# Tuning a helical minibinder against an SDR family oxidoreductase

How do you grip a helix that offers so little to hold? The site on this target, an SDR family NAD(P)-dependent oxidoreductase from Pseudomonadota, was a stretch of alanine, glycine and a few larger hydrophobic residues, bordered by arginines and a glutamate. A binder had to cover shallow nonpolar surface while accommodating the charges around it.

Target sequence: MDRLAIISGGSRGLGAALCSHYRDAGWQVVAFSRSGRGGGDVALDLGRPEQAARVLAGTLALLAEQSWDEVVAISNAAQLGPVGPLAGKGNAEILASLDVNVAGGIVFMNSVLRAFAAHACDKTLVNISSGAAQRPFHGWSLYCAAKAGLERFVECVALEQASSDHPFRVVNISPGVIDTGMQAEIRGSDDRDFPDRERFVGLKEDGVLQAPAAVAGIIARIVSERPDNGGRYEVADYAR

Starting binder, 75 residues: KTAIEYLAEEFASSNDEDKVEDFKEDLSEVVNQFLDYGKKESAIRLLELIQENGEYLEELAEFVEEVLEEVKEVN

All structures and changes in binding described here came from computation, not experiment. Each step mutated the binder and was compared with the parent sequence, meaning the best design up to that point. Mutations came in pairs, so their individual effects could only be inferred.

## 1. Y37H and K39R

Binder Tyr37, in helix 2, lay against target Leu62. Lys39, in the following loop, touched the same leucine and formed a salt bridge with target Glu65. The variant scored above the starting design and became the parent sequence.

His37 kept the Leu62 contact, while Arg39 preserved both of the lysine's interactions and also packed against Glu65. The broad guanidinium group may have fitted the carboxylate better, although the histidine could also have contributed.

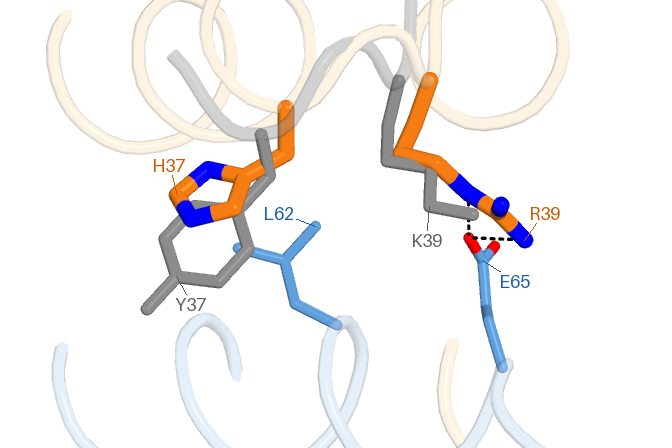
K39R and Y37H beside target Leu62 and Glu65, with old side chains in gray, new ones in orange and target residues in blue. These views use one predicted model apiece and draw its polar contacts as dashes; the description keeps to bonds found in a majority of the models.

## 2. E10K and F34A

Glu10, in binder helix 1, packed against target Arg54, made a backbone hydrogen bond with it and paired with Arg114. Phe34, in helix 2, rested on target Leu62. Predicted binding was far weaker, and the parent sequence stayed.

No reliable bound structure emerged. Lysine would have put a positive charge between two arginines, and alanine would have removed most of a hydrophobic contact. Either could explain the loss.

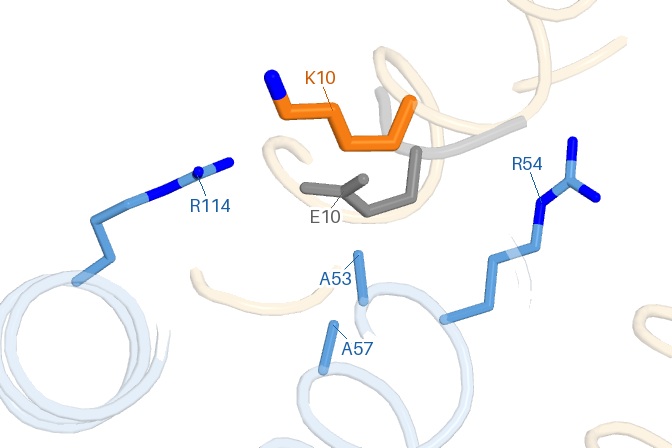
E10K overlaid on the parent's pose, near target Ala53, Arg54, Ala57 and Arg114.

## 3. F23Q and S42A

Binder Phe23, in helix 2, only grazed target Arg54, while Ser42, in helix 3, hydrogen-bonded to target Glu65. The predicted effect was strongly negative, so neither mutation was kept.

The variant could not be placed with confidence. Alanine lacks the hydroxyl needed for the Glu65 bond, and Phe23, with so little target contact, may have mattered mainly to the binder's own fold.

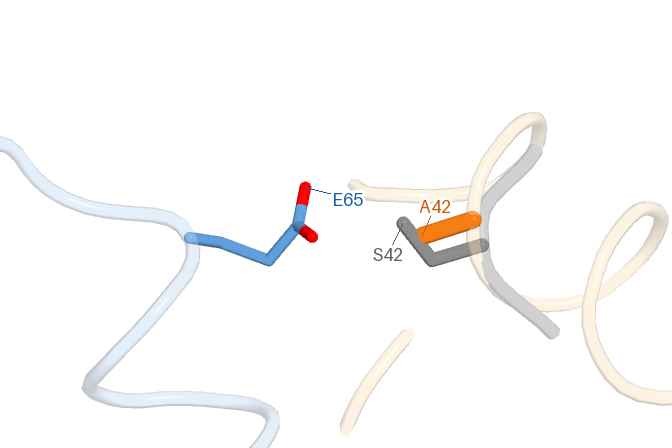
S42A next to target Glu65.

## 4. A3R and E10D

Near the start of helix 1, binder Ala3 nestled against target Ala61 and Ala115. Glu10 spanned target Arg54 and Arg114. This pair scored far below the parent sequence and was dropped.

The binding mode became uncertain. Arginine was plausibly too bulky and polar for the alanine patch. Aspartate kept the negative charge but, being a methylene shorter, may have fallen short of Arg114.

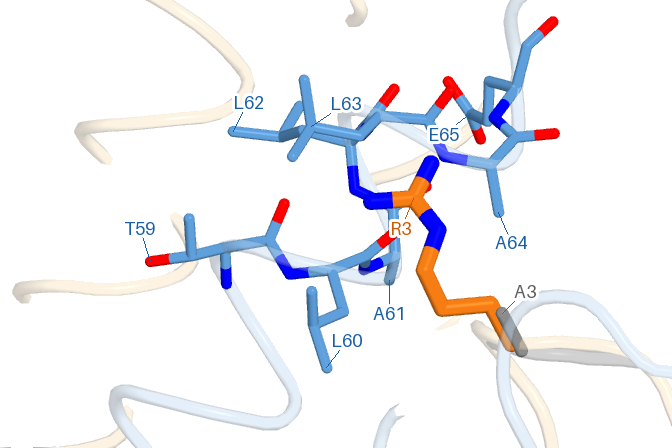
A3R superimposed on the parent's pose, beside target residues Thr59 through Glu65.

## 5. E10H and F34K

These mutations replaced the binder's acidic partner for target Arg114 and the ring that lay on target Leu62. They were expected to reduce affinity sharply, and the parent sequence was retained.

There was no trustworthy complex to inspect. Histidine could not supply the negative charge for a salt bridge, and lysine would have brought a charge onto nonpolar surface.

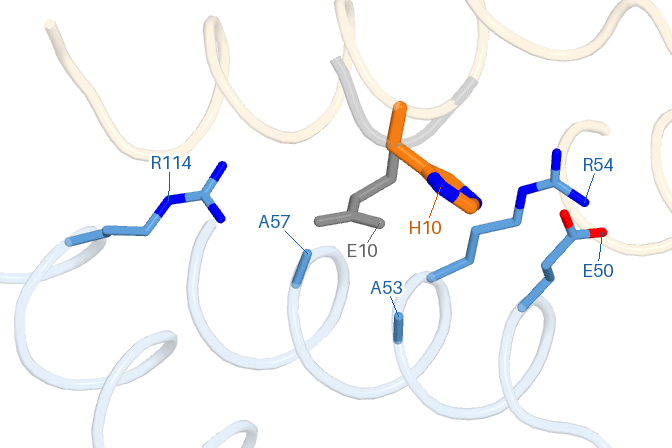
E10H laid onto the parent's pose, among target Glu50, Ala53, Arg54, Ala57 and Arg114.

## 6. E10K and F23A

Both original binder residues reached target Arg54, Glu10 closely and Phe23 marginally, and Glu10 also paired with Arg114. The variant ranked far below the parent sequence and was set aside.

Its placement was unresolved. E10K had now fared badly with two different partners, which was consistent with charge repulsion, but losing the Phe23 ring could have been harmful in itself.

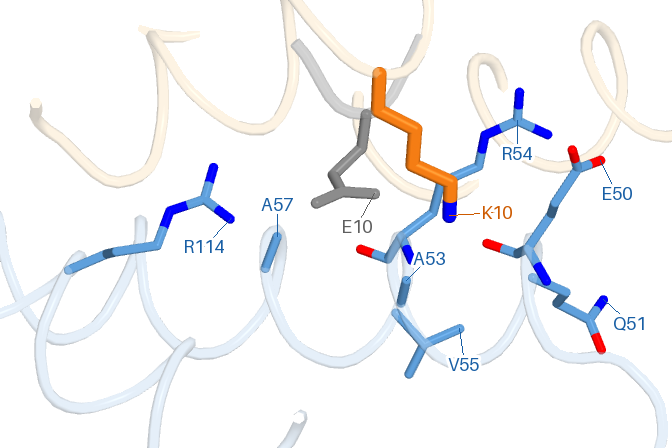
E10K on the parent's pose, with surrounding target residues including Glu50, Arg54 and Arg114.

## 7. L7I and E9R

In binder helix 1, Leu7 covered target Ala57 and Gly58, and Glu9 just brushed Arg114. Modelled binding was much weaker, leaving the parent sequence unchanged.

No dependable pose was found. Isoleucine branches close to the backbone, which may have been awkward against such a flat surface, while Arg9 would have added positive charge near target Arg114.

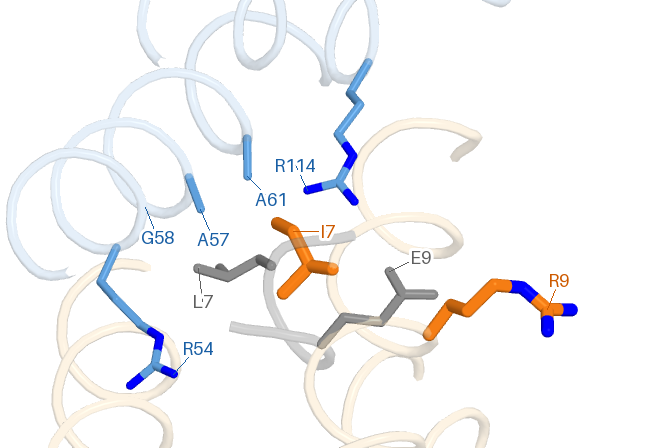
L7I and E9R facing target Arg54, Ala57, Gly58, Ala61 and Arg114.

## 8. F23W and F34Q

Two phenylalanines in binder helix 2 changed here: Phe23, at the fringe of target Arg54, and Phe34, on target Leu62. The predicted effect was large and negative, and both mutations were discarded.

The interface could not be modelled reliably. Glutamine would have been a polar substitute in a hydrophobic contact, and tryptophan may have crowded the binder's helices.

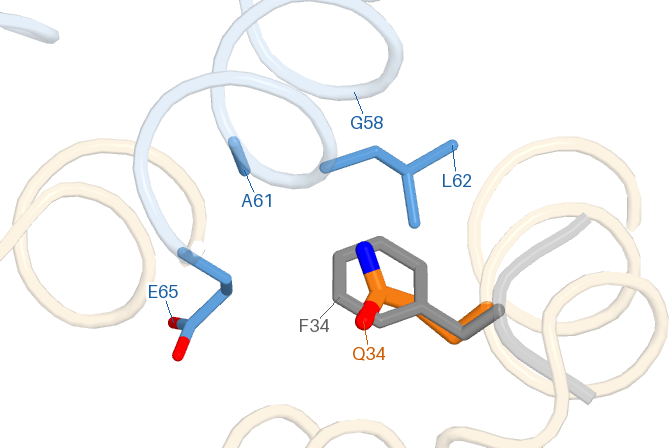
F34Q near target Gly58, Ala61, Leu62 and Glu65.

## 9. D22I and F34L

Binder Asp22, in helix 2, formed a salt bridge with Arg48 in a target loop, and Phe34 contacted target Leu62. The variant scored well below the parent sequence, a large drop, and was not kept.

Its bound arrangement was unclear. Isoleucine could not pair with Arg48, and leucine, although hydrophobic, may not have matched the reach of an aromatic ring.

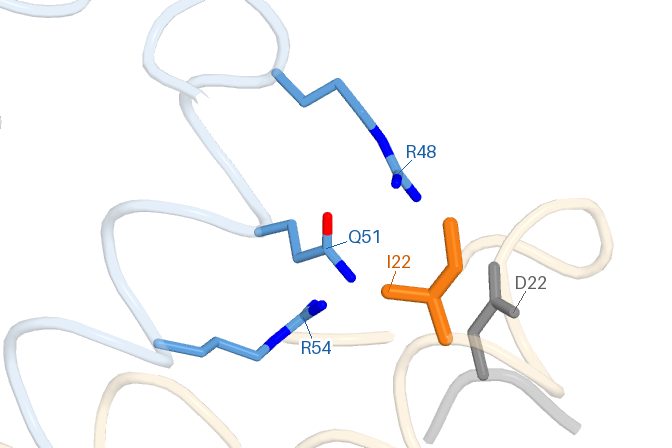
D22I beside target Arg48, Gln51 and Arg54.

## 10. I4L and L7A

Binder Ile4 made only glancing contact with target Ala61 and Glu65. One helical turn along, Leu7 sat over target Ala57 and Gly58. Predicted binding was stronger, and this variant became the parent sequence.

Leu4 remained peripheral, and Ala7 touched only Ala57. Elsewhere, binder Glu10 gained packing on target Ala57, Ser14 on Arg54 and Asp26 on Val55. The Glu10 backbone hydrogen bond was lost, as was the packing of binder Lys19 on target Glu50. A smaller residue at position 7 may have let the helices settle closer, though I4L could share the credit.

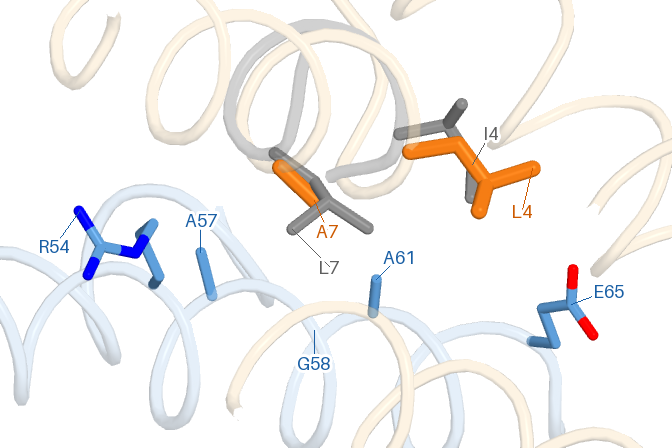
L7A and I4L opposite target Arg54, Ala57, Gly58, Ala61 and Glu65.

## 11. Y6L and F34L

Binder Tyr6, in helix 1, leaned on target Arg114, and Phe34 now contacted both Ala61 and Leu62. The pair was expected to reduce affinity greatly and was not carried forward.

No convincing complex was obtained. An aromatic face can lie along an arginine side chain in a way leucine cannot, so either missing ring might have been responsible.

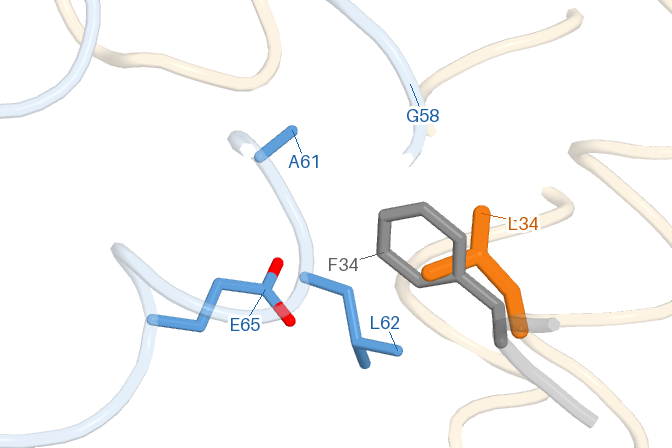
F34L alongside target Gly58, Ala61, Leu62 and Glu65.

## 12. A7E and E10D

Binder Ala7 touched target Ala57. Glu10 lay across target Ala53, Arg54 and Ala57 while pairing with Arg114. The result scored far below the parent sequence, which remained in place.

The docking was uncertain. Glu7 would have pressed a carboxylate onto nonpolar surface. E10D had now appeared in two poor variants, hinting that side-chain length mattered as well as charge.

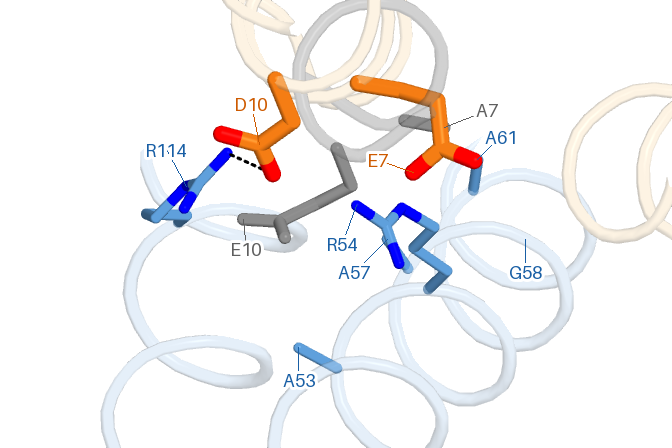
E10D and A7E near target Ala53, Arg54, Ala57, Gly58, Ala61 and Arg114.

## 13. A3P and E29F

Binder Ala3 contacted target Ala61 and Ala115, whereas Glu29, in helix 2, had no persistent target contact. The predicted effect was positive, and both mutations entered the parent sequence.

Pro3 kept the alanine's contacts and added target Ala64. Proline is compact, nonpolar and often tolerated in a helix's first turn. Phe29 reached target Val55 and, on a strand, Val42. The added hydrophobic contact probably outweighed the loss of a salt bridge between binder Lys19 and target Glu50.

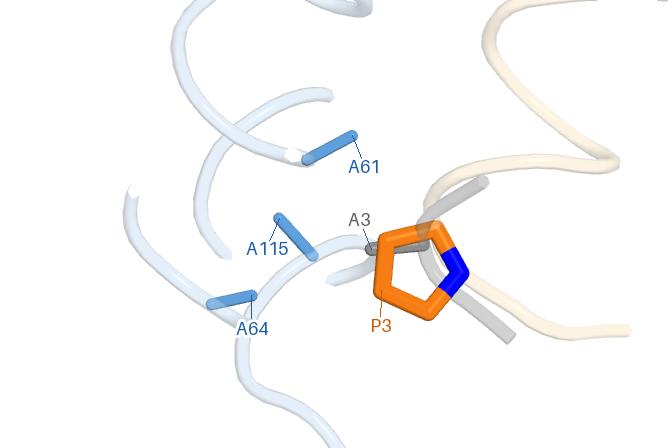
A3P by target Ala61, Ala64 and Ala115.

## 14. L4M and D26N

Binder Leu4 skimmed target Ala61 and Glu65. Asp26, in helix 2, packed against target Arg54 and Val55 and formed a salt bridge with the arginine. Predicted binding was weaker, so the parent sequence stood.

Met4 was as peripheral as the leucine, but Asn26 lost Arg54 and only grazed Val55. Since asparagine is nearly the size of aspartate, the missing charge was the likelier cause.

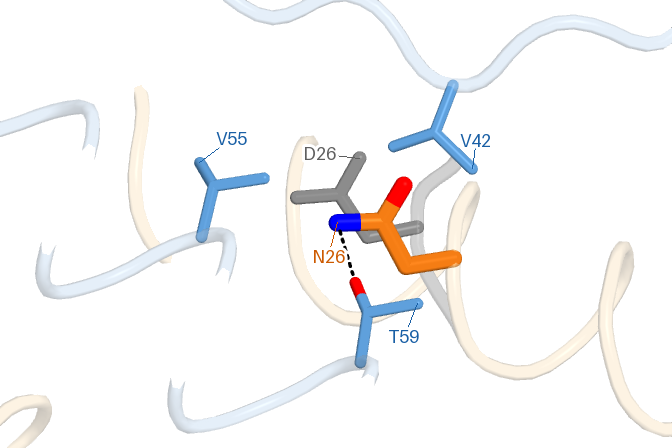
D26N with the previous binder laid onto the new pose, near target Val42, Val55 and Thr59.

## 15. F11V and F34L

Phe11, in binder helix 1, packed against target Arg54, and Phe34 covered target Ala61 and Leu62. The predicted effect was heavily negative, and the pair was rejected.

The variant had no well-defined pose. Valine was probably too short to replace the ring against Arg54. Every variant lacking Phe34 had fared badly, though always with a second mutation present.

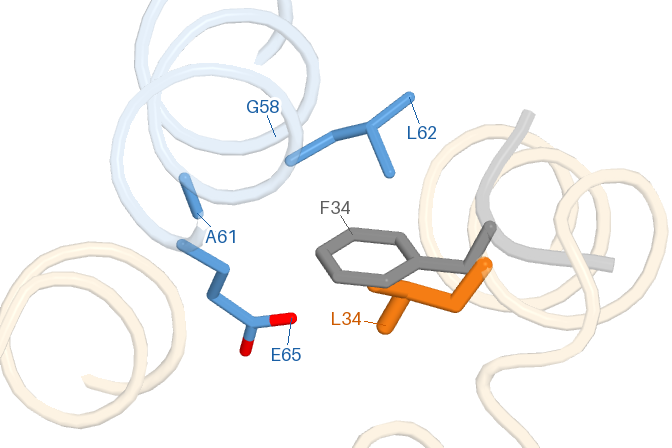
F34L in relation to target Gly58, Ala61, Leu62 and Glu65.

## 16. D26E and V30E

Binder Asp26 paired with target Arg54 and touched Val55, while Val30, a turn further along helix 2, rested on target Gly58. The variant scored far below the parent sequence and was not adopted.

Glu26 kept the salt bridge and hydrogen-bonded to target Gln51, but no longer packed on Arg54 or Val55. Glu30 still touched Gly58 and hydrogen-bonded to target Thr59, including its backbone. Meanwhile, binder Ser14 lost its packing on Arg54, Phe29 on Val55 and Gln33 on Thr59. The new hydrogen bonds apparently could not repay the lost packing and the cost of partly burying a carboxylate.

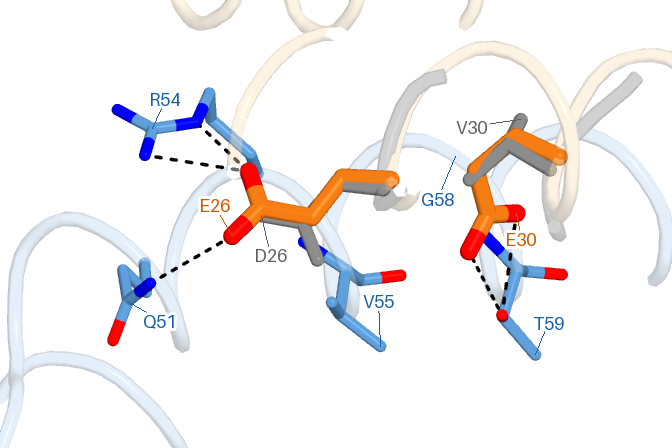
D26E and V30E against target Gln51, Arg54, Val55, Gly58 and Thr59.

## What this target wants from a binder

The best design was the one from step 13, carrying A3P, I4L, L7A, E29F, Y37H and K39R. It scored far above the start and had a confidently predicted interface.

Final sequence: KTPLEYAAEEFASSNDEDKVEDFKEDLSFVVNQFLDHGRKESAIRLLELIQENGEYLEELAEFVEEVLEEVKEVN

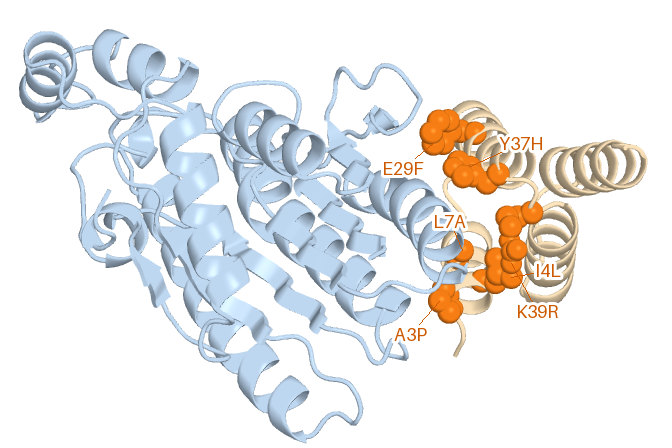
The final complex, with the target in pale blue, the binder in pale orange and side chains differing from the start as orange spheres.

The predictions favored compact nonpolar residues against the target's alanines and glycine, namely binder Pro3, Ala7 and Val30. Aromatic rings suited the surroundings: binder Tyr6 on target Arg114, Phe11 on Arg54, Phe29 on Val42 and Val55, and Phe34 on Ala61 and Leu62, with His37 also on Leu62.

Around that patch, they favored complementary charges, with binder Glu10 paired to target Arg114, Asp22 to Arg48, Asp26 to Arg54 and Arg39 to Glu65. Binder Ser14, Gln33 and Ser42 added hydrogen bonds to target Arg54, Thr59 and Glu65, respectively.

With the caveat that no mutation was tested alone, the predictions argued against putting charges on the flat nonpolar patch, altering the charge or length of Glu10 or Asp26, and replacing Phe34 or the barely contacting Phe23.